Student: Our target is an AsnC/Lrp ligand-binding-domain protein, a transcription regulator from unclassified Candidatus Altiarchaeales. Its sequence: MSEQLDEIDRELINQLQNNPEIDIEELRDIINHNLNRRLSISTIYHRKNKLLDNKILRSEYAPDYLKINKATLCFIALKFEGHEENIFQQLREMNNVMEVHAVGGQYDAFLKVRGRDIHEIADLVFQIRTDYPIVKTTEIFFVLKTEKETLSIGI
The binder is a 70-residue minibinder. The starting baseline: MKKRLILRVRIEEDEDGNYTIKLFTSLSDEEVEKLRKIFGAPGPDESLDEEEAKKFFSFVEGIRKKILKR

Predicted complex (target, then binder):
Amino acid sequence: MSEQLDEIDRELINQLQNNPEIDIEELRDIINHNLNRRLSISTIYHRKNKLLDNKILRSEYAPDYLKINKATLCFIALKFEGHEENIFQQLREMNNVMEVHAVGGQYDAFLKVRGRDIHEIADLVFQIRTDYPIVKTTEIFFVLKTEKETLSIGI
Amino acid sequence: MKKRLILRVRIEEDEDGNYTIKLFTSLSDEEVEKLRKIFGAPGPDESLDEEEAKKFFSFVEGIRKKILKR
Repeated sequence: MSEQLDEIDRELINQLQNNPEIDIEELRDIINHNLNRRLSISTIYHRKNKLLDNKILRSEYAPDYLKINKATLCFIALKFEGHEENIFQQLREMNNVMEVHAVGGQYDAFLKVRGRDIHEIADLVFQIRTDYPIVKTTEIFFVLKTEKETLSIGI
Repeated sequence: MKKRLILRVRIEEDEDGNYTIKLFTSLSDEEVEKLRKIFGAPGPDESLDEEEAKKFFSFVEGIRKKILKR
């Protein structure tokens, strides 16, 4: 059984997702105010590091996708006919493929994909179909406006 | 007042191993046909080889740009 998150852990997780570079003194002050507590900087520091050491929080850089010329976003549904053990590994290794999800139902995989333009997306799709003929149907949903995109979730 | 924005493409393999590509979009049929003529793009039910399919995606980019210009 994993350890349960207490109120201090939950507040830390929320605040660190909101402001990952927050100063430790400010983090302490916010947590103490919100929880009506008088925790020391040392306590906040050790609790934060415990969350990181236990992999409850992790740190990743997310670029500005427009500035790195990867602003074209789509979701791709793939339908397989047959079985191929290596297709998911191949998909995971493609640099333009940001998420790979095995799903049940009418489609077998859902991908989140970014590229510079629609032509790069098309090239990737045709390469997948060439390499894996079991892919029978490909449906590409081009994102025309992103209303929200985040890794954050409140608890 | 409020328009739903749609741009979706479905690719299937036909009986001869070529591609059939269907387009679903919020642009009107008239706008789509004007763009199809400009890009010289094939019709929605035509069987395409890979080179023809790549030309279709130039047309899709044109549609995307028209949608985003609004």
Where do the two meet?

Tutor: Every structure and outcome we discuss is computed, not measured, so real binding remains unknown. In the model, binder strand 1 lines up with a target strand: Leu7, Val9 and Ile11 pair backbone to backbone with target Phe142, Ile140 and Thr138. Binder helix 2 lies over a greasy target patch that includes Ile118, Ala122 and Phe126. Charged target residues, Arg129, Lys136 and Glu139, sit nearby.

Student: Round 1 combines isoleucine 11 to phenylalanine on strand 1 with glutamate 50 to methionine and phenylalanine 57 to tyrosine on helix 2. Ile11 packs against target Phe126 and Arg129, Glu50 grazes Phe126, and Phe57 covers Ile118, Ala122, Phe126 and Ile140. What happens?

Tutor: The variant underperforms in silico by a wide margin, so the baseline stays. Phe11 keeps only its backbone bond to Thr138, Met50 has no steady contact, and Tyr57 loses Phe126 and Ile140. Perhaps tyrosine's polar hydroxyl suits this greasy patch poorly, but the three mutations can't be separated.

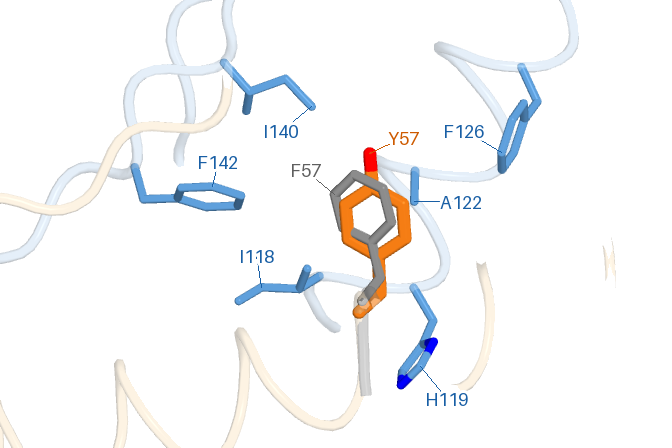
Phenylalanine 57 to tyrosine, old side chain gray and new one orange, with target Ile118, His119, Ala122, Phe126, Ile140 and Phe142 in blue. Throughout, dashed lines are the polar contacts of just the one model drawn; the text goes by what most predictions agree on, which may be fewer bonds.

Student: Round 2 makes tyrosine 19 to alanine on strand 2, and glutamate 50 to serine and valine 60 to alanine on helix 2. Tyr19 packs on target Phe126 and Arg129; Val60 touches Ile118 and Phe142.

Tutor: The modelled interface deteriorates, and the baseline is unchanged. Ala19 and Ser50 touch nothing steadily, while Ala60 only brushes Ile118. Alanine is probably too small to replace the lost contact at 19 and 60.

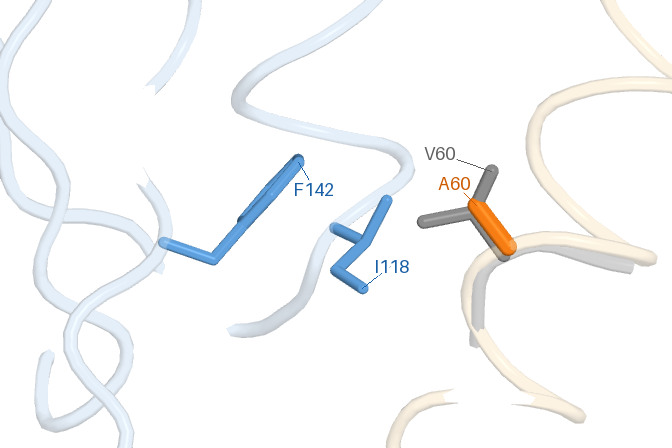
Valine 60 to alanine, beside target Ile118 and Phe142.

Student: In round 3, arginine 10 becomes phenylalanine, tyrosine 19 histidine and valine 60 phenylalanine. Arg10, on strand 1, packs on target Thr137 and Glu139 and forms a salt bridge with Glu139.

Tutor: The predicted effect is negative, so nothing carries forward. Phe10 keeps only Glu139, without the salt bridge; His19 keeps Phe126 but not Arg129; Phe60 keeps Phe142 but not Ile118. Leu7 also loses its backbone bond to Phe142. New polar contacts from Glu50 and Lys54 don't rescue the prediction. The added bulk may disturb the fit, though no single mutation can be blamed.

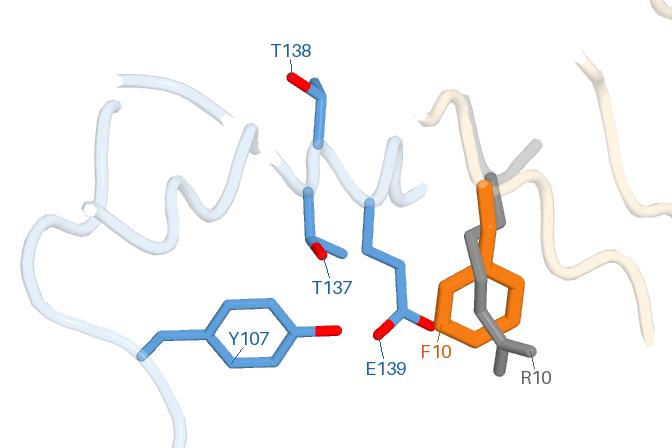
Arginine 10 to phenylalanine, with target Tyr107, Thr137, Thr138 and Glu139.

Student: Round 4 has arginine 8 to glutamate and glutamate 13 to threonine on strand 1, plus isoleucine 67 to arginine on helix 2. Arg8 packs on target Glu139 and Phe141 and has a salt bridge with Glu139; Glu13 has one with Lys136; Ile67 packs on Leu144.

Tutor: This one underperforms in silico, and the baseline holds. Glu8 now faces Glu139, Arg67 loses Leu144, and Thr13 gains hydrogen bonds to Arg129 and Lys136. Like charges at position 8 are a likely part of the problem.

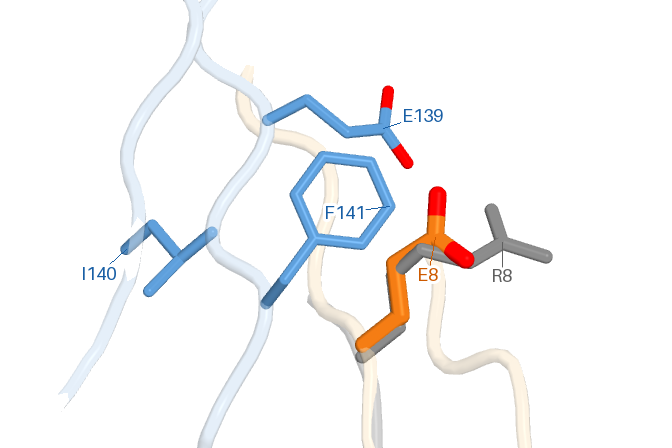
Arginine 8 to glutamate, with target Glu139, Ile140 and Phe141.

Student: Round 5 tries leucine 7 to phenylalanine, tyrosine 19 to phenylalanine and isoleucine 67 to valine. Leu7 packs on target Phe142 and Leu144 as well as pairing with Phe142's backbone.

Tutor: The predicted effect is strongly negative; the baseline stays. Phe7 reaches Ile118, Phe142 and Leu144 but loses the backbone bond. Phe19 keeps both of Tyr19's contacts, while Val67 only grazes Leu144. The larger ring at 7 may upset the strand pairing, although the other mutations could contribute.

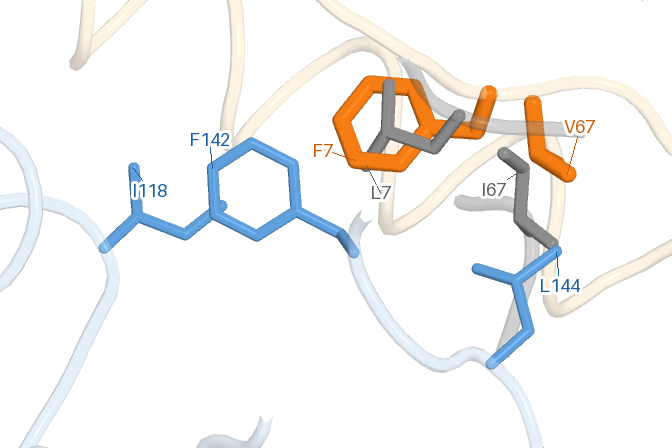
Leucine 7 to phenylalanine and isoleucine 67 to valine, near target Ile118, Phe142 and Leu144.

Student: Round 6 mutates glutamate 13 to glutamine, serine 28 to proline in a loop, and isoleucine 38 to lysine on helix 1. Only Glu13 touches the target, through its salt bridge with Lys136.

Tutor: The variant outperforms the baseline in silico, so all three mutations carry forward. Gln13 gives up the salt bridge, then packs on and hydrogen-bonds to Arg129. Nearby, Glu12 gains a hydrogen bond to Thr137. A neutral polar side chain may suit this spot, but Pro28 and Lys38, which touch nothing, could also matter.

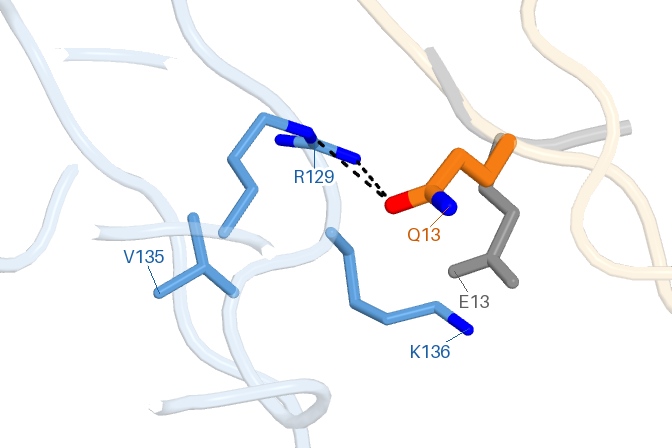
Glutamate 13 to glutamine, with target Arg129, Val135 and Lys136.

Student: From that new baseline, round 7 takes leucine 7 to isoleucine, arginine 8 to glutamate and isoleucine 11 to lysine. Their contacts are as before, except that Ile11 now packs on target Arg129 without Phe126.

Tutor: The modelled interface deteriorates badly, and the mutations are dropped. The binder shifts: Ile7 pairs with Ile140 instead of Phe142, Glu8 packs on Thr137, and Lys11 hardly touches Arg129 and Lys136. Putting lysine near two positive residues probably doesn't help, but the cause can't be assigned to it alone.

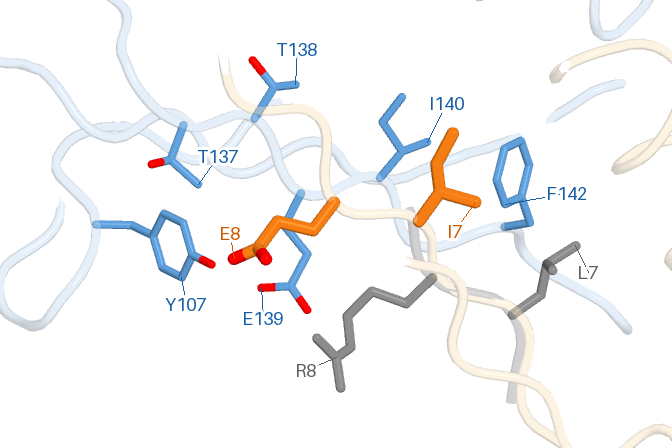
Leucine 7 to isoleucine and arginine 8 to glutamate, the old binder laid onto the new pose, with target Tyr107, Thr137, Thr138, Glu139, Ile140 and Phe142.

Student: Round 8 pairs arginine 10 to leucine and glutamine 13 to asparagine with serine 58 to aspartate on helix 2. Ser58 just brushes target His119.

Tutor: The prediction is essentially level, so the baseline stays. Leu10 still packs on Thr137 and Glu139 without the salt bridge, Asn13 keeps the hydrogen bond to Arg129, and Asp58 gains one to His119. Gains and losses may cancel. Losing Arg10's charge pair therefore doesn't, by itself, explain round 3.

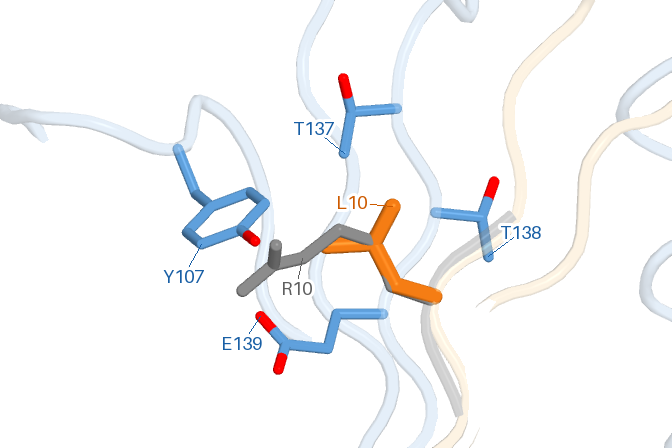
Arginine 10 to leucine, with target Tyr107, Thr137, Thr138 and Glu139.

Student: Round 9 changes leucine 5 to tyrosine in the leading loop, glutamate 12 to arginine on strand 1 and phenylalanine 24 to tyrosine on strand 2. Leu5 grazes target Leu144, Glu12 packs on and hydrogen-bonds to Thr137, and Phe24 grazes Glu139.

Tutor: The predicted effect is neutral, and the baseline is kept. Tyr5 packs more firmly on Leu144, Arg12 retains both Thr137 contacts, and Tyr24 still only grazes Glu139. With contacts so well preserved, a level result is unsurprising.

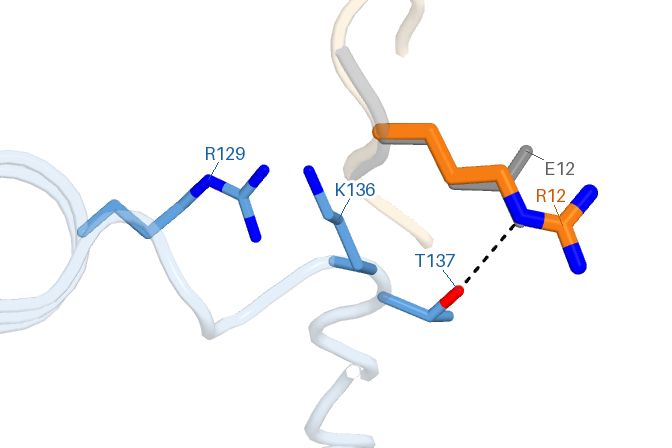
Glutamate 12 to arginine, with target Arg129, Lys136 and Thr137.

Student: Round 10 introduces proline 42 to alanine in a loop, and glutamate 50 to leucine and serine 58 to asparagine on helix 2. Pro42 touches nothing; Glu50 and Ser58 brush target Phe126 and His119.

Tutor: The modelled interface improves, and this becomes the baseline. Leu50 packs on Phe126, Asn58 hydrogen-bonds to His119, and Ile11 regains Phe126. A greasy side chain plausibly suits Phe126 better than a charged one, though credit can't be divided among the three.

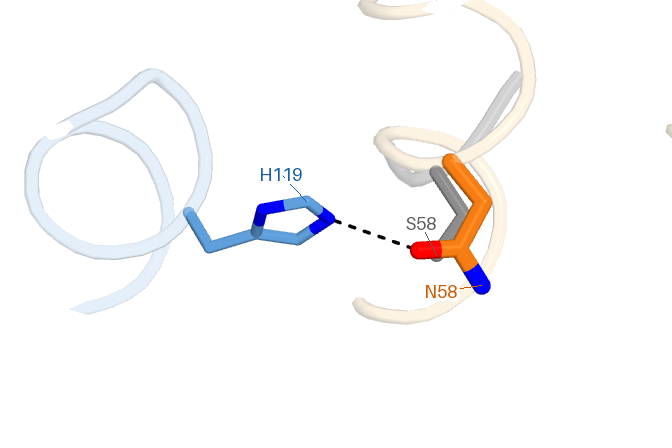
Serine 58 to asparagine, beside target His119.

Student: For round 11, the mutations are isoleucine 21 to asparagine on strand 2, lysine 37 to arginine on helix 1 and arginine 64 to alanine on helix 2. Ile21 grazes target Phe126, Lys37 touches nothing, and Arg64 packs on Ile118.

Tutor: In silico it neither outperforms nor underperforms, so the baseline stands. Asn21 still grazes Phe126 and Ala64 barely meets Ile118. Asn58 loses its bond to His119, but Glu61 gains one, which may offset the loss.

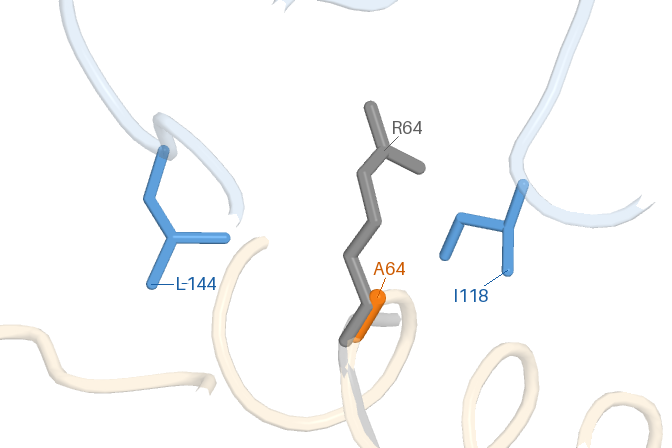
Arginine 64 to alanine, near target Ile118 and Leu144.

Student: Round 12 moves away from the interface: threonine 20 to isoleucine on strand 2, lysine 34 to glutamate on helix 1 and aspartate 45 to glycine in a loop. None touches the target.

Tutor: The predicted effect is about nil, and the baseline remains. The new residues don't touch the target either; the one gain is a hydrogen bond from Ile11's backbone to Arg129. Distance from the target probably explains the small effect.

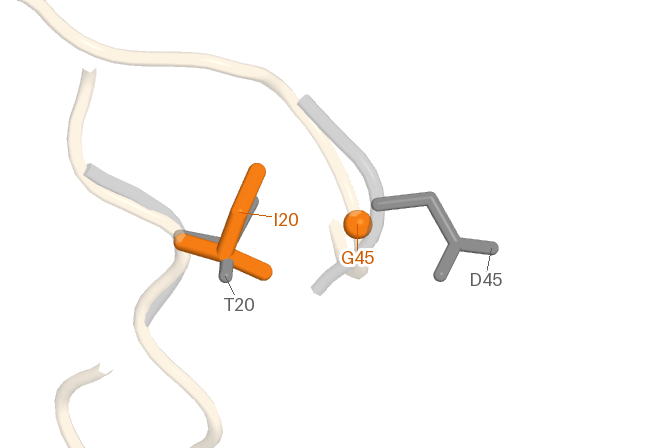
Threonine 20 to isoleucine and aspartate 45 to glycine, with no target residue close enough to be drawn.

Student: Round 13 also stays remote, with lysine 2 to serine and aspartate 49 to threonine in loops, and aspartate 29 to glutamate on helix 1. Does the prediction move?

Tutor: Hardly; it is on par with the baseline, which is retained. There is no target contact at these positions before or after, so the interface offers nothing to interpret.

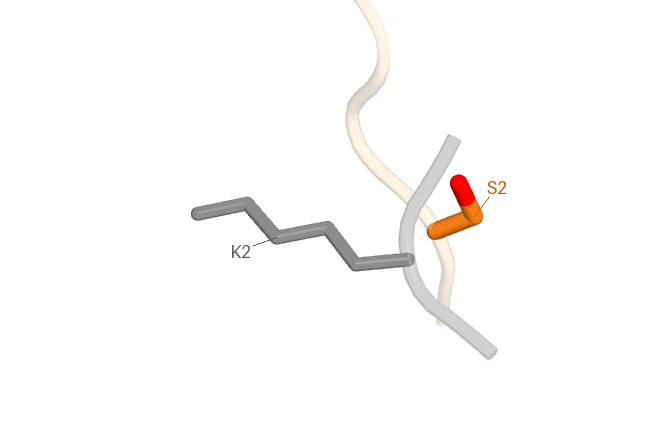
Lysine 2 to serine, with no target residue close enough to be drawn.

Student: Round 14 repeats aspartate 29 to glutamate and aspartate 49 to threonine, now alongside lysine 37 to arginine. Again, all three sit clear of the target.

Tutor: Again the modelled interface holds level, and the baseline doesn't change. Charge is kept at 29 and 37, and no contacts appear or vanish.

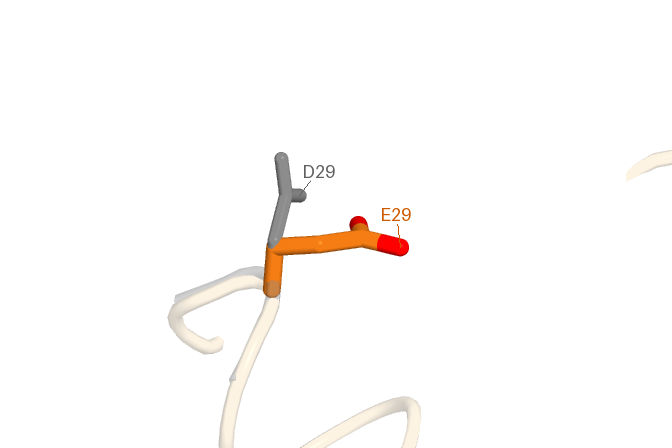
Aspartate 29 to glutamate, with no target residue close enough to be drawn.

Student: Round 15 revisits isoleucine 21 to asparagine and arginine 64 to alanine, adding phenylalanine 39 to tyrosine on helix 1. Phe39 has no target contact.

Tutor: It matches the baseline in silico without displacing it. Ala64 again barely reaches target Ile118, and Tyr39 touches nothing. Glu61 gains a hydrogen bond to His119, possibly compensating once more.

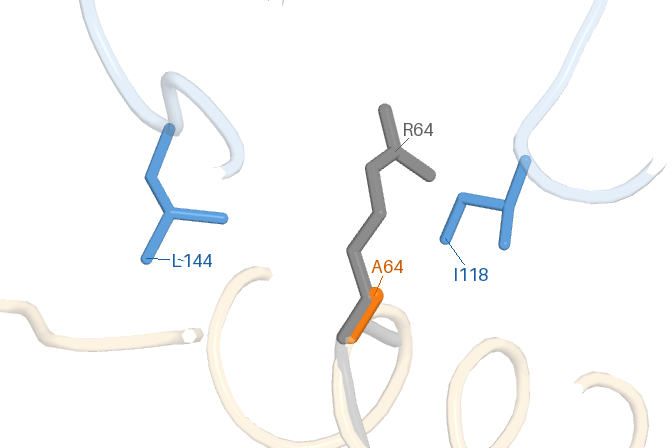
Arginine 64 to alanine, near target Ile118 and Leu144.

Student: Round 16 brings in larger or greasier side chains: arginine 8 to tyrosine, tyrosine 19 to methionine and arginine 64 to tryptophan. Arg8 still has its salt bridge with target Glu139, Tyr19 packs on Phe126, and Arg64 on Ile118.

Tutor: The variant underperforms in silico, so the baseline survives. Tyr8 still packs on Glu139 and Phe141 but has no salt bridge; Met19 keeps Phe126; Trp64 spreads over Thr72, Ile118 and Leu144. More surface contact doesn't bring a better prediction here, and the lost charge pair at 8 may be one reason.

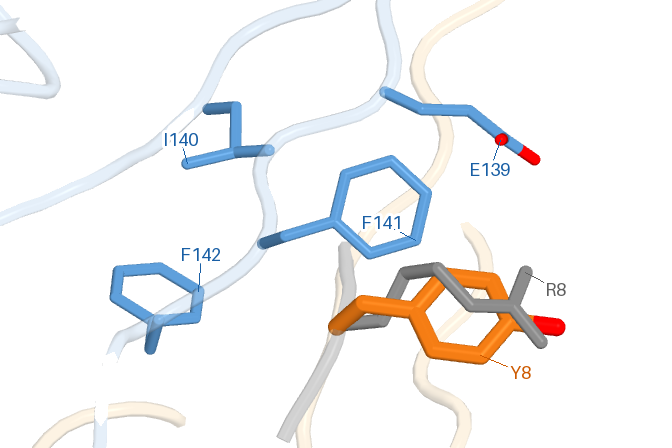
Arginine 8 to tyrosine, with target Glu139, Ile140, Phe141 and Phe142.

Student: So which design ends up on top?

Tutor: The round 10 design, predicted to be better than the start. It carries Gln13, Pro28, Lys38, Ala42, Leu50 and Asn58: MKKRLILRVRIEQDEDGNYTIKLFTSLPDEEVEKLRKKFGAAGPDESLDLEEAKKFFNFVEGIRKKILKR

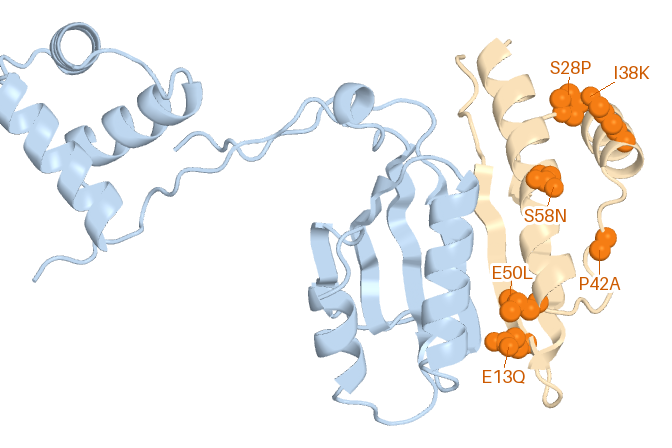
The whole final complex, target pale blue and binder pale orange, with the side chains that differ from the start as orange spheres.

Student: What does this target want from a binder?

Tutor: The predictions favor a strand that pairs with target residues 138 to 142, with leucine at 7 and isoleucine at 11. Both replacements tried at each position fall in strongly negative rounds. Arginine at 8 suits Glu139; glutamate and tyrosine there appear only in losing sets. Position 10 is looser: leucine is tolerated, while phenylalanine sits in a losing set.

At 13, a neutral amide looks suitable beside Arg129, since glutamine is in a winning set and asparagine holds level. On helix 2, the predictions favor greasy side chains facing Ile118, Phe126 and Leu144: phenylalanine at 57, valine at 60, isoleucine at 67 and leucine at 50. Tyrosine at 19 is also worth keeping, as all four replacements accompany losses. A polar residue at 58 can reach His119.

Avoid negative charge opposite Glu139, positive charge near Arg129 at position 11, and bulk added merely for contact. Because mutations always come in threes, treat these as leads, not proven single effects. Positions far from the target mostly tolerate change, with little predicted gain.